We start with a nanobody of 122 residues that has no settled place on its target: the model cannot say with confidence how the two fit together.

Here is the starting design: QVQLVESGGGLVQPGGSLRLSCAASGFFFGLYAMGWYRQAPGKQRELVARFNPRGSTNYADSVKGRFTISGDNAKNTVYLQMNSLKPEDTAVYYCNAFFLPSPLFGVSTDYWGQGTQVTVSS

The target is an effector-binding domain-containing protein from Bacillota: MNYQCKIIDEKVTHHVLVIKRTTTIKEMPKVLSECYSRIKGYLNGINEIPVGAPFVAFHNNDVEKLEIEVGMTVRKKIKGHKDIMARDIPGGKKVSCVHVGTYEEIEPNHDTIRRWMEEHNYKPKGVSYEFYVDDPLETVEGEIQTKVVFPLEQEVQ

Structure prediction before any mutation:
């Protein structure tokens, strides 16, 4: 497994713009490209730029009927426009997993990460995020980094 | 619809140069690794050069030092500058866009151009 998972406690809330879509796994690359182009075009039209990595939020795991939000983080709260909606990603405790590999490696392993969380008694809130990271670290030269984040339920007693 | 259109192929003498272009449309450039592959008659398609949107590049050993891949995000275009061409560089050259994999669901797909012929002969 080319994943490294850890618990993080994010201190800040992130402001985001998202477009909601229902898609299949096969159509997801086209859907993401369309949505990011629209969000970036909207931001350019109001003289803003996105910050950080583009992302997808997954609200289920049915690969034939994925319920997703395609999004970008912004520096400040920005009003939505048409189907571009503003919302926040709250801070708090999250499981963060980083995939490190080459472009030719395909690592479809939702079940393995879910089992890892169950074994460690982490309770996810039911939404998961993929951040397509541009890379902060020199040690991953020539490889892509995708960060997967599972916000956790805060009341584990 | 994602489309990749190659241009710039042709006939060239050994030692010559060509510049291939791949115009991309219908996708957000930052989500894809872009590359060039080639296929000579009777051979398997092979990677020539790959451009990571994060600035990394990889080259096949047979072209290293002679070929340079680059991108222009404003024009959604990837280039392959080919110098010191040899007869063994003769092939159809294909532009490729590889969607970065999803670790959760294994989303992976390629888009390919129709190819452009490069012929290096006396």

Every structure and outcome you will meet is a model's prediction, and none comes from an experiment. We number residues sequentially along each chain, without an antibody scheme. Each set of replacements is made in the best binder so far, which we call the working design.

L31N in CDR1, compared with the starting design, is predicted to reduce affinity for the target. It trades a greasy side chain for a polar amide, but neither version finds a reliable pose, so contacts cannot explain the drop. We keep the starting design.

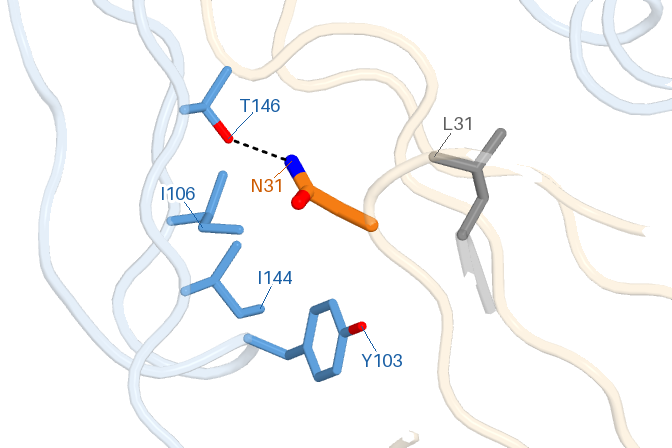
L31N near target Y103, I106, I144 and T146, with the old binder laid onto the new pose, the old side chain gray, the new one orange and target residues blue. The close-ups each come from a single predicted structure, whose polar contacts are dashed; the discussion ignores those that don't recur across predictions.

The model suggests that L100R, in CDR3, leaves affinity far higher than before. The binder now settles into place. Its R100 hydrogen-bonds to the backbone of target T102 and E105 and lies against I106 and I144. Arginine plausibly suits this spot because it combines a long hydrocarbon stem with a polar tip, which leucine lacks. This becomes the working design.

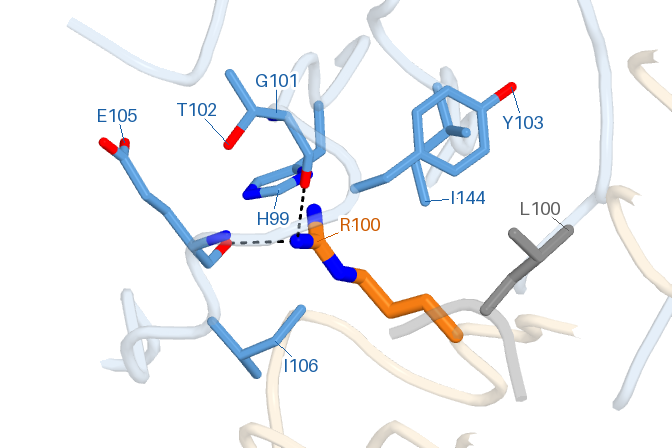
L100R among target T102, Y103, E105, I106 and I144.

Variant N52T+F99L behaves in the model as a severely compromised binder. Before, N52 in CDR2 hydrogen-bonds to target D134, and F99 in CDR3 rests against target L32 and Y132. Afterward, no dependable pose remains. Losing the aromatic ring may matter, but this pair alone cannot assign blame. We keep neither replacement.

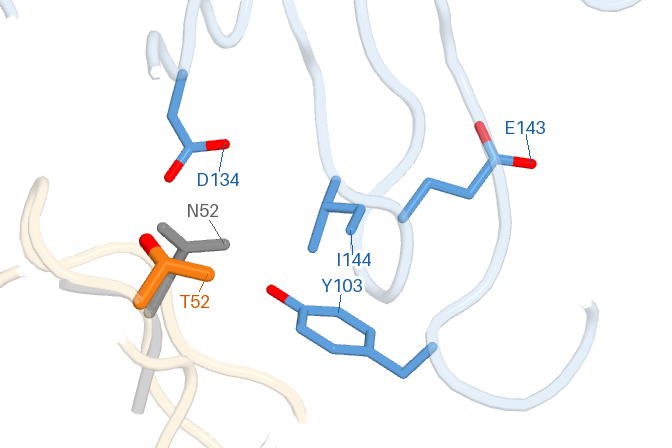
N52T, with the variant laid onto the earlier pose, near target Y103, D134, E143 and I144.

T57K+F105V+V107T, compared with the working design, is predicted to reduce affinity sharply. In CDR3, F105 reaches target I25, F58, N61 and V63; valine keeps I25 and F58 and picks up M28, but misses the others. Binder T107 only grazes target I25, where valine sits snugly, while position 57 in CDR2 stays marginal. Thinner hydrophobic packing is a likely cause, and we discard the set.

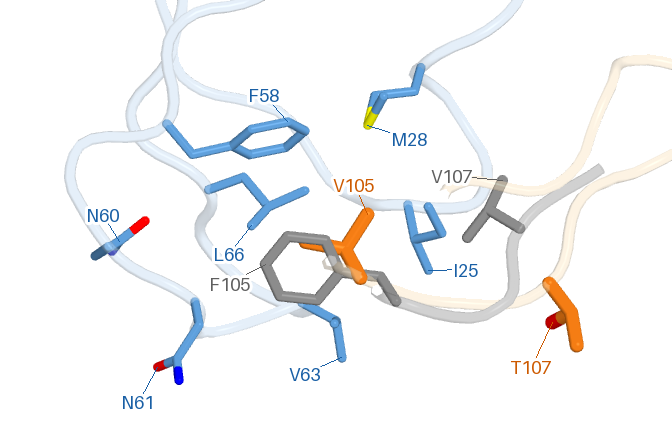
F105V+V107T beside target I25, M28, F58, N61 and V63.

The model suggests that N52T+R54S, both in CDR2, leaves affinity higher than before. T52 keeps the hydrogen bond to target D134 and now meets G142, E143 and I144. S54 gives up arginine's contacts with target Y132 and V133, and bonds to D134 through both backbone and side chain. Small hydroxyl groups seem to fit well around this aspartate. We carry both forward, and the earlier setback now looks more like the work of F99L.

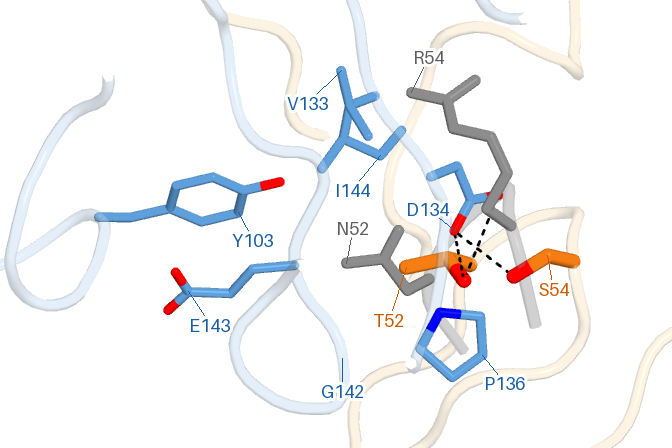
N52T+R54S around target V133, D134, G142, E143 and I144.

Variant G30E+A33T+T109V is modelled as an improved binder. In CDR1, glycine hardly reaches the target, whereas E30 forms a salt bridge with target K40. Position 33 exchanges contact with target Y103 for a hydrogen bond to the I144 backbone. In CDR3, position 109 stays against target P29. The new polar links could explain the gain, though no replacement is isolated. All three join the working design.

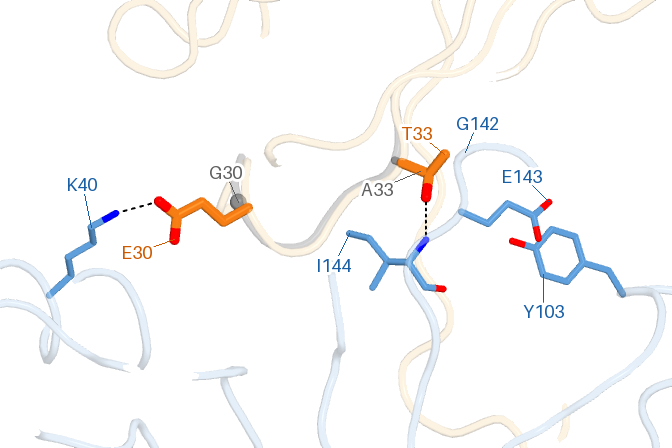
G30E+A33T with target K40, Y103 and I144.

F98I+S102Y, both in CDR3, is predicted to reduce affinity greatly against the working design. I98 still touches target Y103, as the phenylalanine does. But S102 hydrogen-bonds to target E130, and tyrosine abandons that bond to lie against M28 and L32. The lost bond, the added bulk or the missing ring at 98 could each contribute. We leave both out.

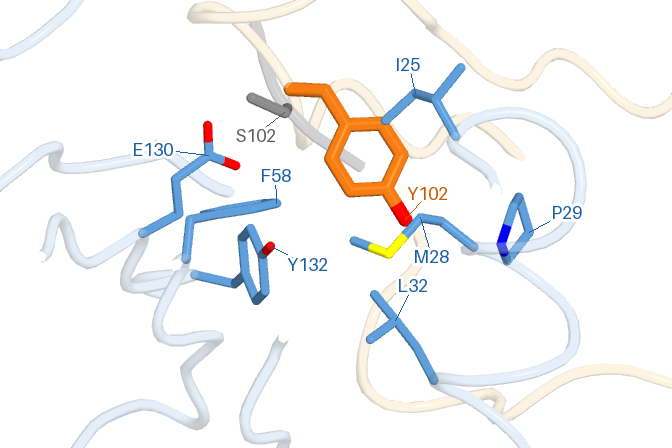
S102Y among target M28, L32, E130 and Y132.

The model suggests that T57I+N58K+F98E leaves affinity lower than before. In CDR2, position 57 remains peripheral, and K58 touches target E141, as asparagine does, without forming a salt bridge. In CDR3, E98 loses the ring's contact with target Y103 and finds no lasting partner, which may be the main cost. Binder R50 also loses its salt bridge to target E143. The working design stands.

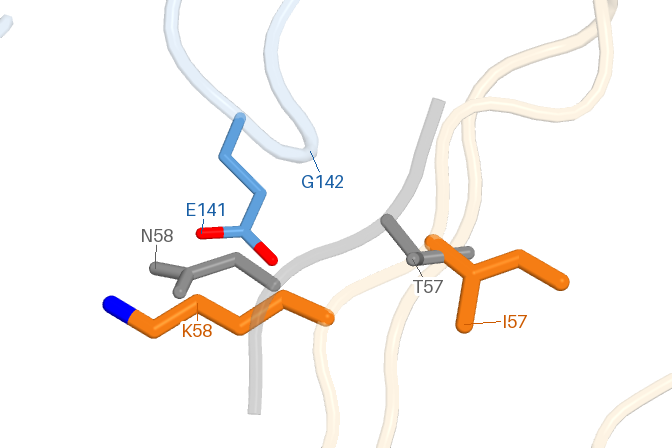
T57I+N58K beside target E141 and G142.

Variant F28I behaves in the model as a compromised binder, and here we have a single replacement to blame. F28, in CDR1, spreads across target S33, Y36, S37, K40 and M72, and its backbone hydrogen-bonds to S33. Isoleucine loses that bond and falls short of K40 and M72. This largely helical surface appears to prefer a broad, flat ring, so F28 stays.

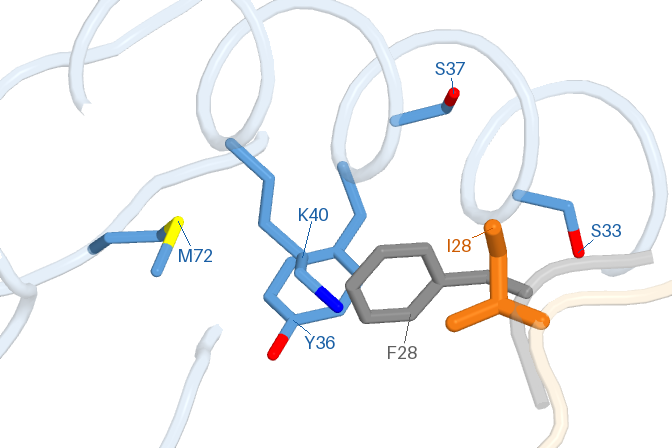
F28I against target S33, Y36, S37, K40 and M72.

F51K+L104K, compared with the working design, is predicted to roughly preserve affinity. Position 51 in CDR2 has little contact to lose. In CDR3, L104 touches target Y3, H110 and V148 and shares a backbone hydrogen bond with N109; lysine stays against H110 and bonds to it and to S128. Polar gains may offset the lost packing. With no clear advantage, we adopt neither.

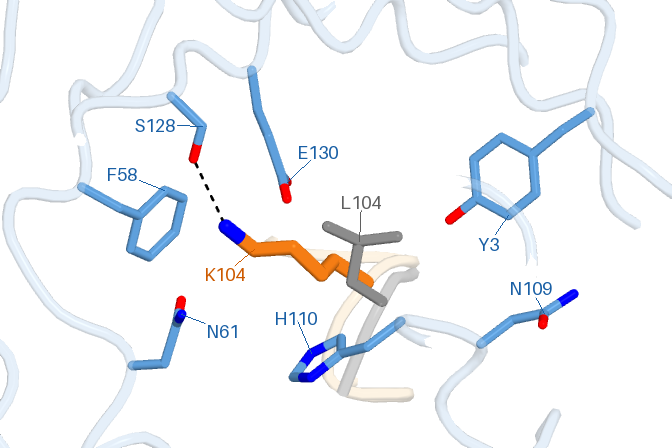
L104K near target Y3, N109, H110 and S128.

The model suggests that R50S+S54D, both in CDR2, leaves affinity lower than before. Serine cannot maintain R50's salt bridge to target E143. Meanwhile, D54 puts a negative charge beside target D134, where serine offers a side-chain hydrogen bond. Both changes look poorly matched to this acidic stretch, and we drop them.

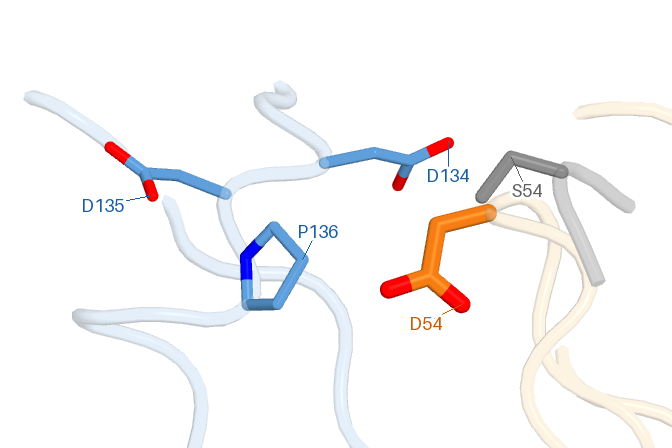
S54D beside target D134, D135 and P136.

Variant F99Q is modelled as a severely compromised binder. F99, in CDR3, nestles among target P29, L32 and Y132; with glutamine there, the model can no longer place the binder reliably. The design containing F99L loses its pose too, so we may infer that this site needs the ring's shape as well as its hydrophobicity. We retain F99.

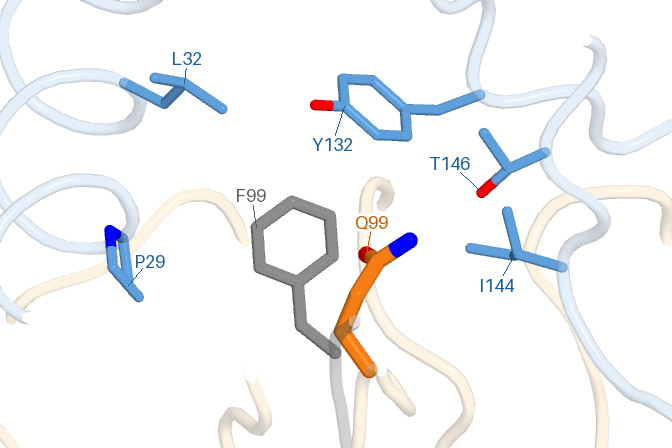
F99Q, with the variant laid onto the earlier pose, near target P29, L32 and Y132.

P101Y+P103A, both in CDR3, is predicted to enhance affinity over the working design. Y101 preserves the contacts with target M28, P29 and Y132, and extends to I25, touching it and hydrogen-bonding to its backbone. A103 stays against target T146 and adds a backbone hydrogen bond to E130. Proline has no backbone NH to donate, so freeing that group may help, as may tyrosine's reach. We take both forward.

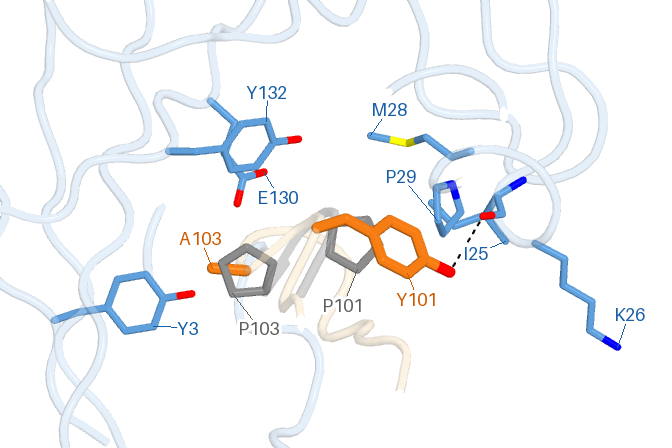
P101Y+P103A among target I25, M28, P29, E130 and Y132.

The model suggests that F28P+R100W+Y101G leaves affinity far lower than before. In CDR1, proline touches only target S33. In CDR3, glycine keeps the backbone bond to target Y132 but loses everything the tyrosine side chain supplies. W100 touches more than arginine now does, adding target H99, I106 and T146 to I144, yet that apparently cannot make up for the missing rings. We keep none of these.

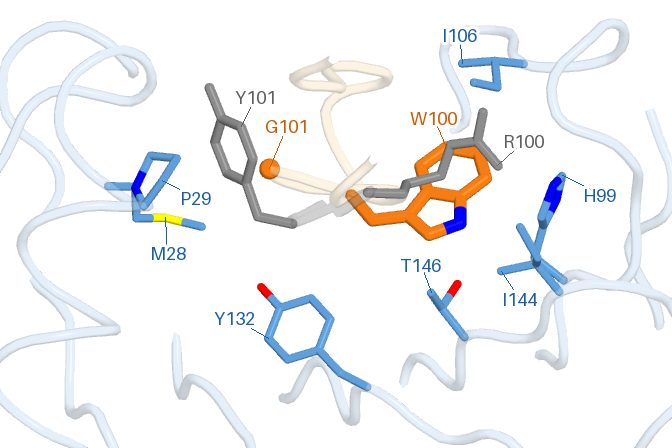
R100W+Y101G with target M28, P29, H99, I106, Y132 and I144.

Variant F28R+Y111D behaves in the model as a much weaker binder. R28 holds on to target S33 alone and brings a positive charge close to K40. Y111, in CDR3, only brushes target P29, and aspartate makes no stable contact. Lost packing and repulsion at 28 are the likelier explanation, though we cannot exclude an effect at 111. The working design is unchanged.

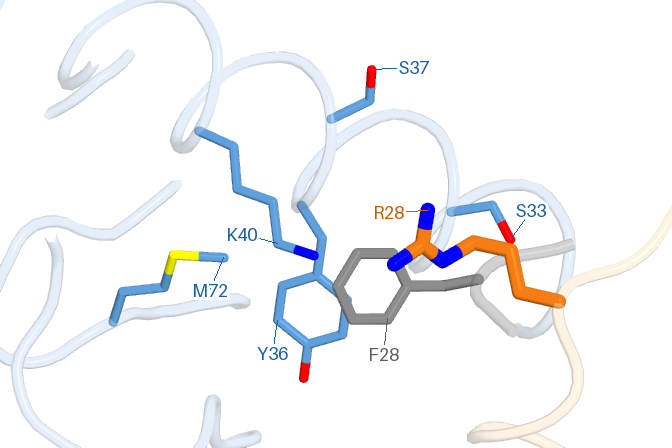
F28R facing target S33, Y36, S37, K40 and M72.

F28I+T52S, compared with the working design, is predicted to reduce affinity. Isoleucine again covers less of the target helix, this time just S33 and S37. In CDR2, S52 loses threonine's hydrogen bond to target D134 despite having a hydroxyl of its own. Since F28I is unfavorable alone, the serine's share is uncertain. We pass over both.

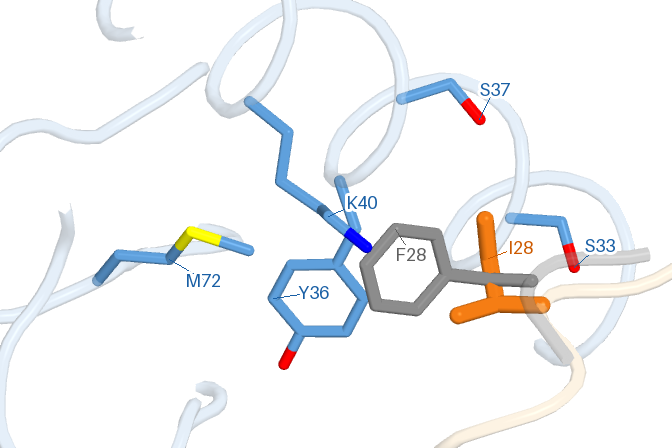
F28I beside target S33, Y36, S37, K40 and M72.

The model suggests that F28L+V109L leaves affinity far lower than before. L28 reaches only target S33, while L109 in CDR3 still meets target P29. The whole binder shifts, and its S54 loses the backbone bond to target D134. A weaker anchor at 28, extra bulk at 109, or both could drive that movement. Neither is kept.

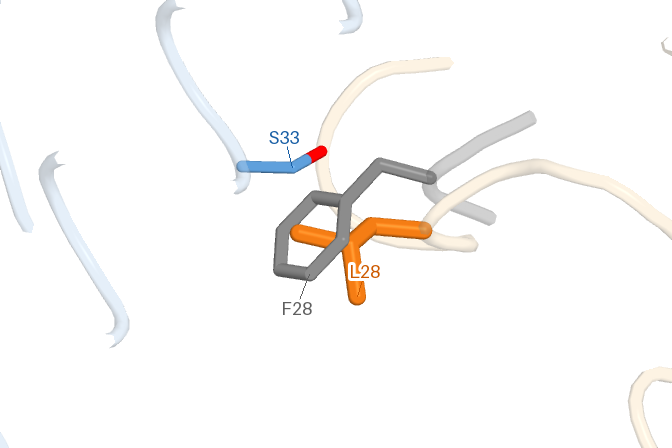
F28L near target S33, with the old binder laid onto the new pose.

Variant F28L+N58Y+R100Y is modelled as a compromised binder. L28 keeps its backbone bond to target S33 and still touches Y36, but loses S37, K40 and M72. In CDR2, Y58 gives up asparagine's hydrogen bond to target E141. In CDR3, Y100 adds target I106 to I144, seemingly too little to compensate. We set this design aside.

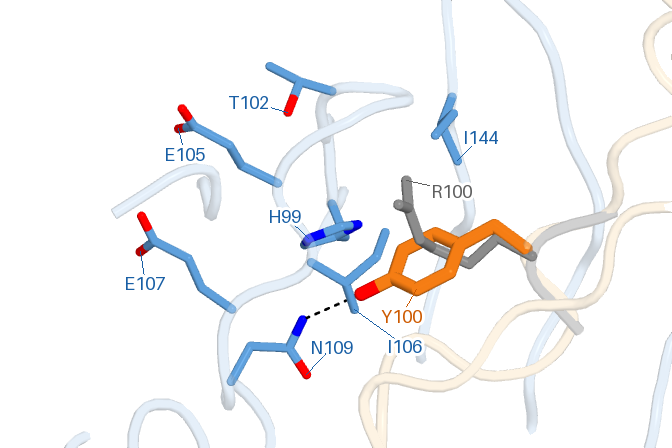
R100Y among target H99, T102, E105, I106 and I144.

Our best design is therefore the one carrying G30E+A33T+N52T+R54S+L100R+P101Y+P103A+T109V. It has a confidently modelled interface and is predicted to bind far better than the start.

Here is its sequence: QVQLVESGGGLVQPGGSLRLSCAASGFFFELYTMGWYRQAPGKQRELVARFTPSGSTNYADSVKGRFTISGDNAKNTVYLQMNSLKPEDTAVYYCNAFFRYSALFGVSVDYWGQGTQVTVSS

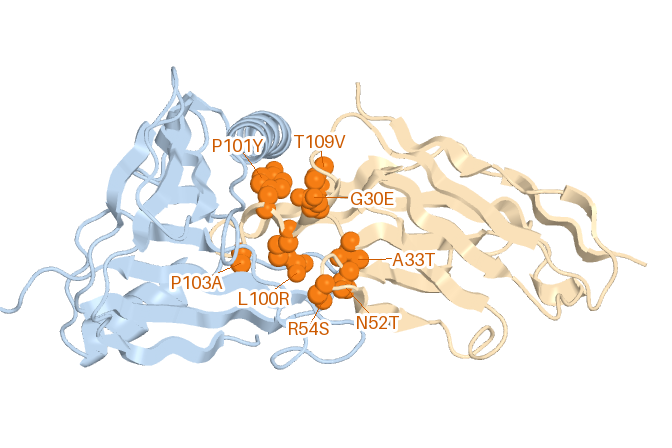
The whole final complex, with the target pale blue, the binder pale orange and side chains that differ from the start as orange spheres.

So what does this target want from a binder? The predictions favor phenylalanine at binder position 28, across the target helix from S33 to K40, and at 99, against target L32 and Y132. They also strongly favor arginine over leucine at 100, although its early hydrogen bonds do not persist and the final contacts leave its advantage unexplained. Single replacements support each of these choices.

The rest we infer from grouped replacements. In CDR3, the predictions favor aromatic side chains at 98, against target Y103, and at 101 and 105, around target I25, with small residues at 102 and 103 that can hydrogen-bond to target E130. In CDR2, they favor threonine at 52 and serine at 54 for target D134, and asparagine at 58 for target E141. In CDR1, they favor glutamate at 30 opposite target K40, and threonine at 33 beside target Y103.

They argue against shrinking the aromatic anchors or swapping them for polar side chains, against bulk at 102, and against pairing like charges, whether a positive residue at 28 near target K40 or a negative one at 54 near target D134.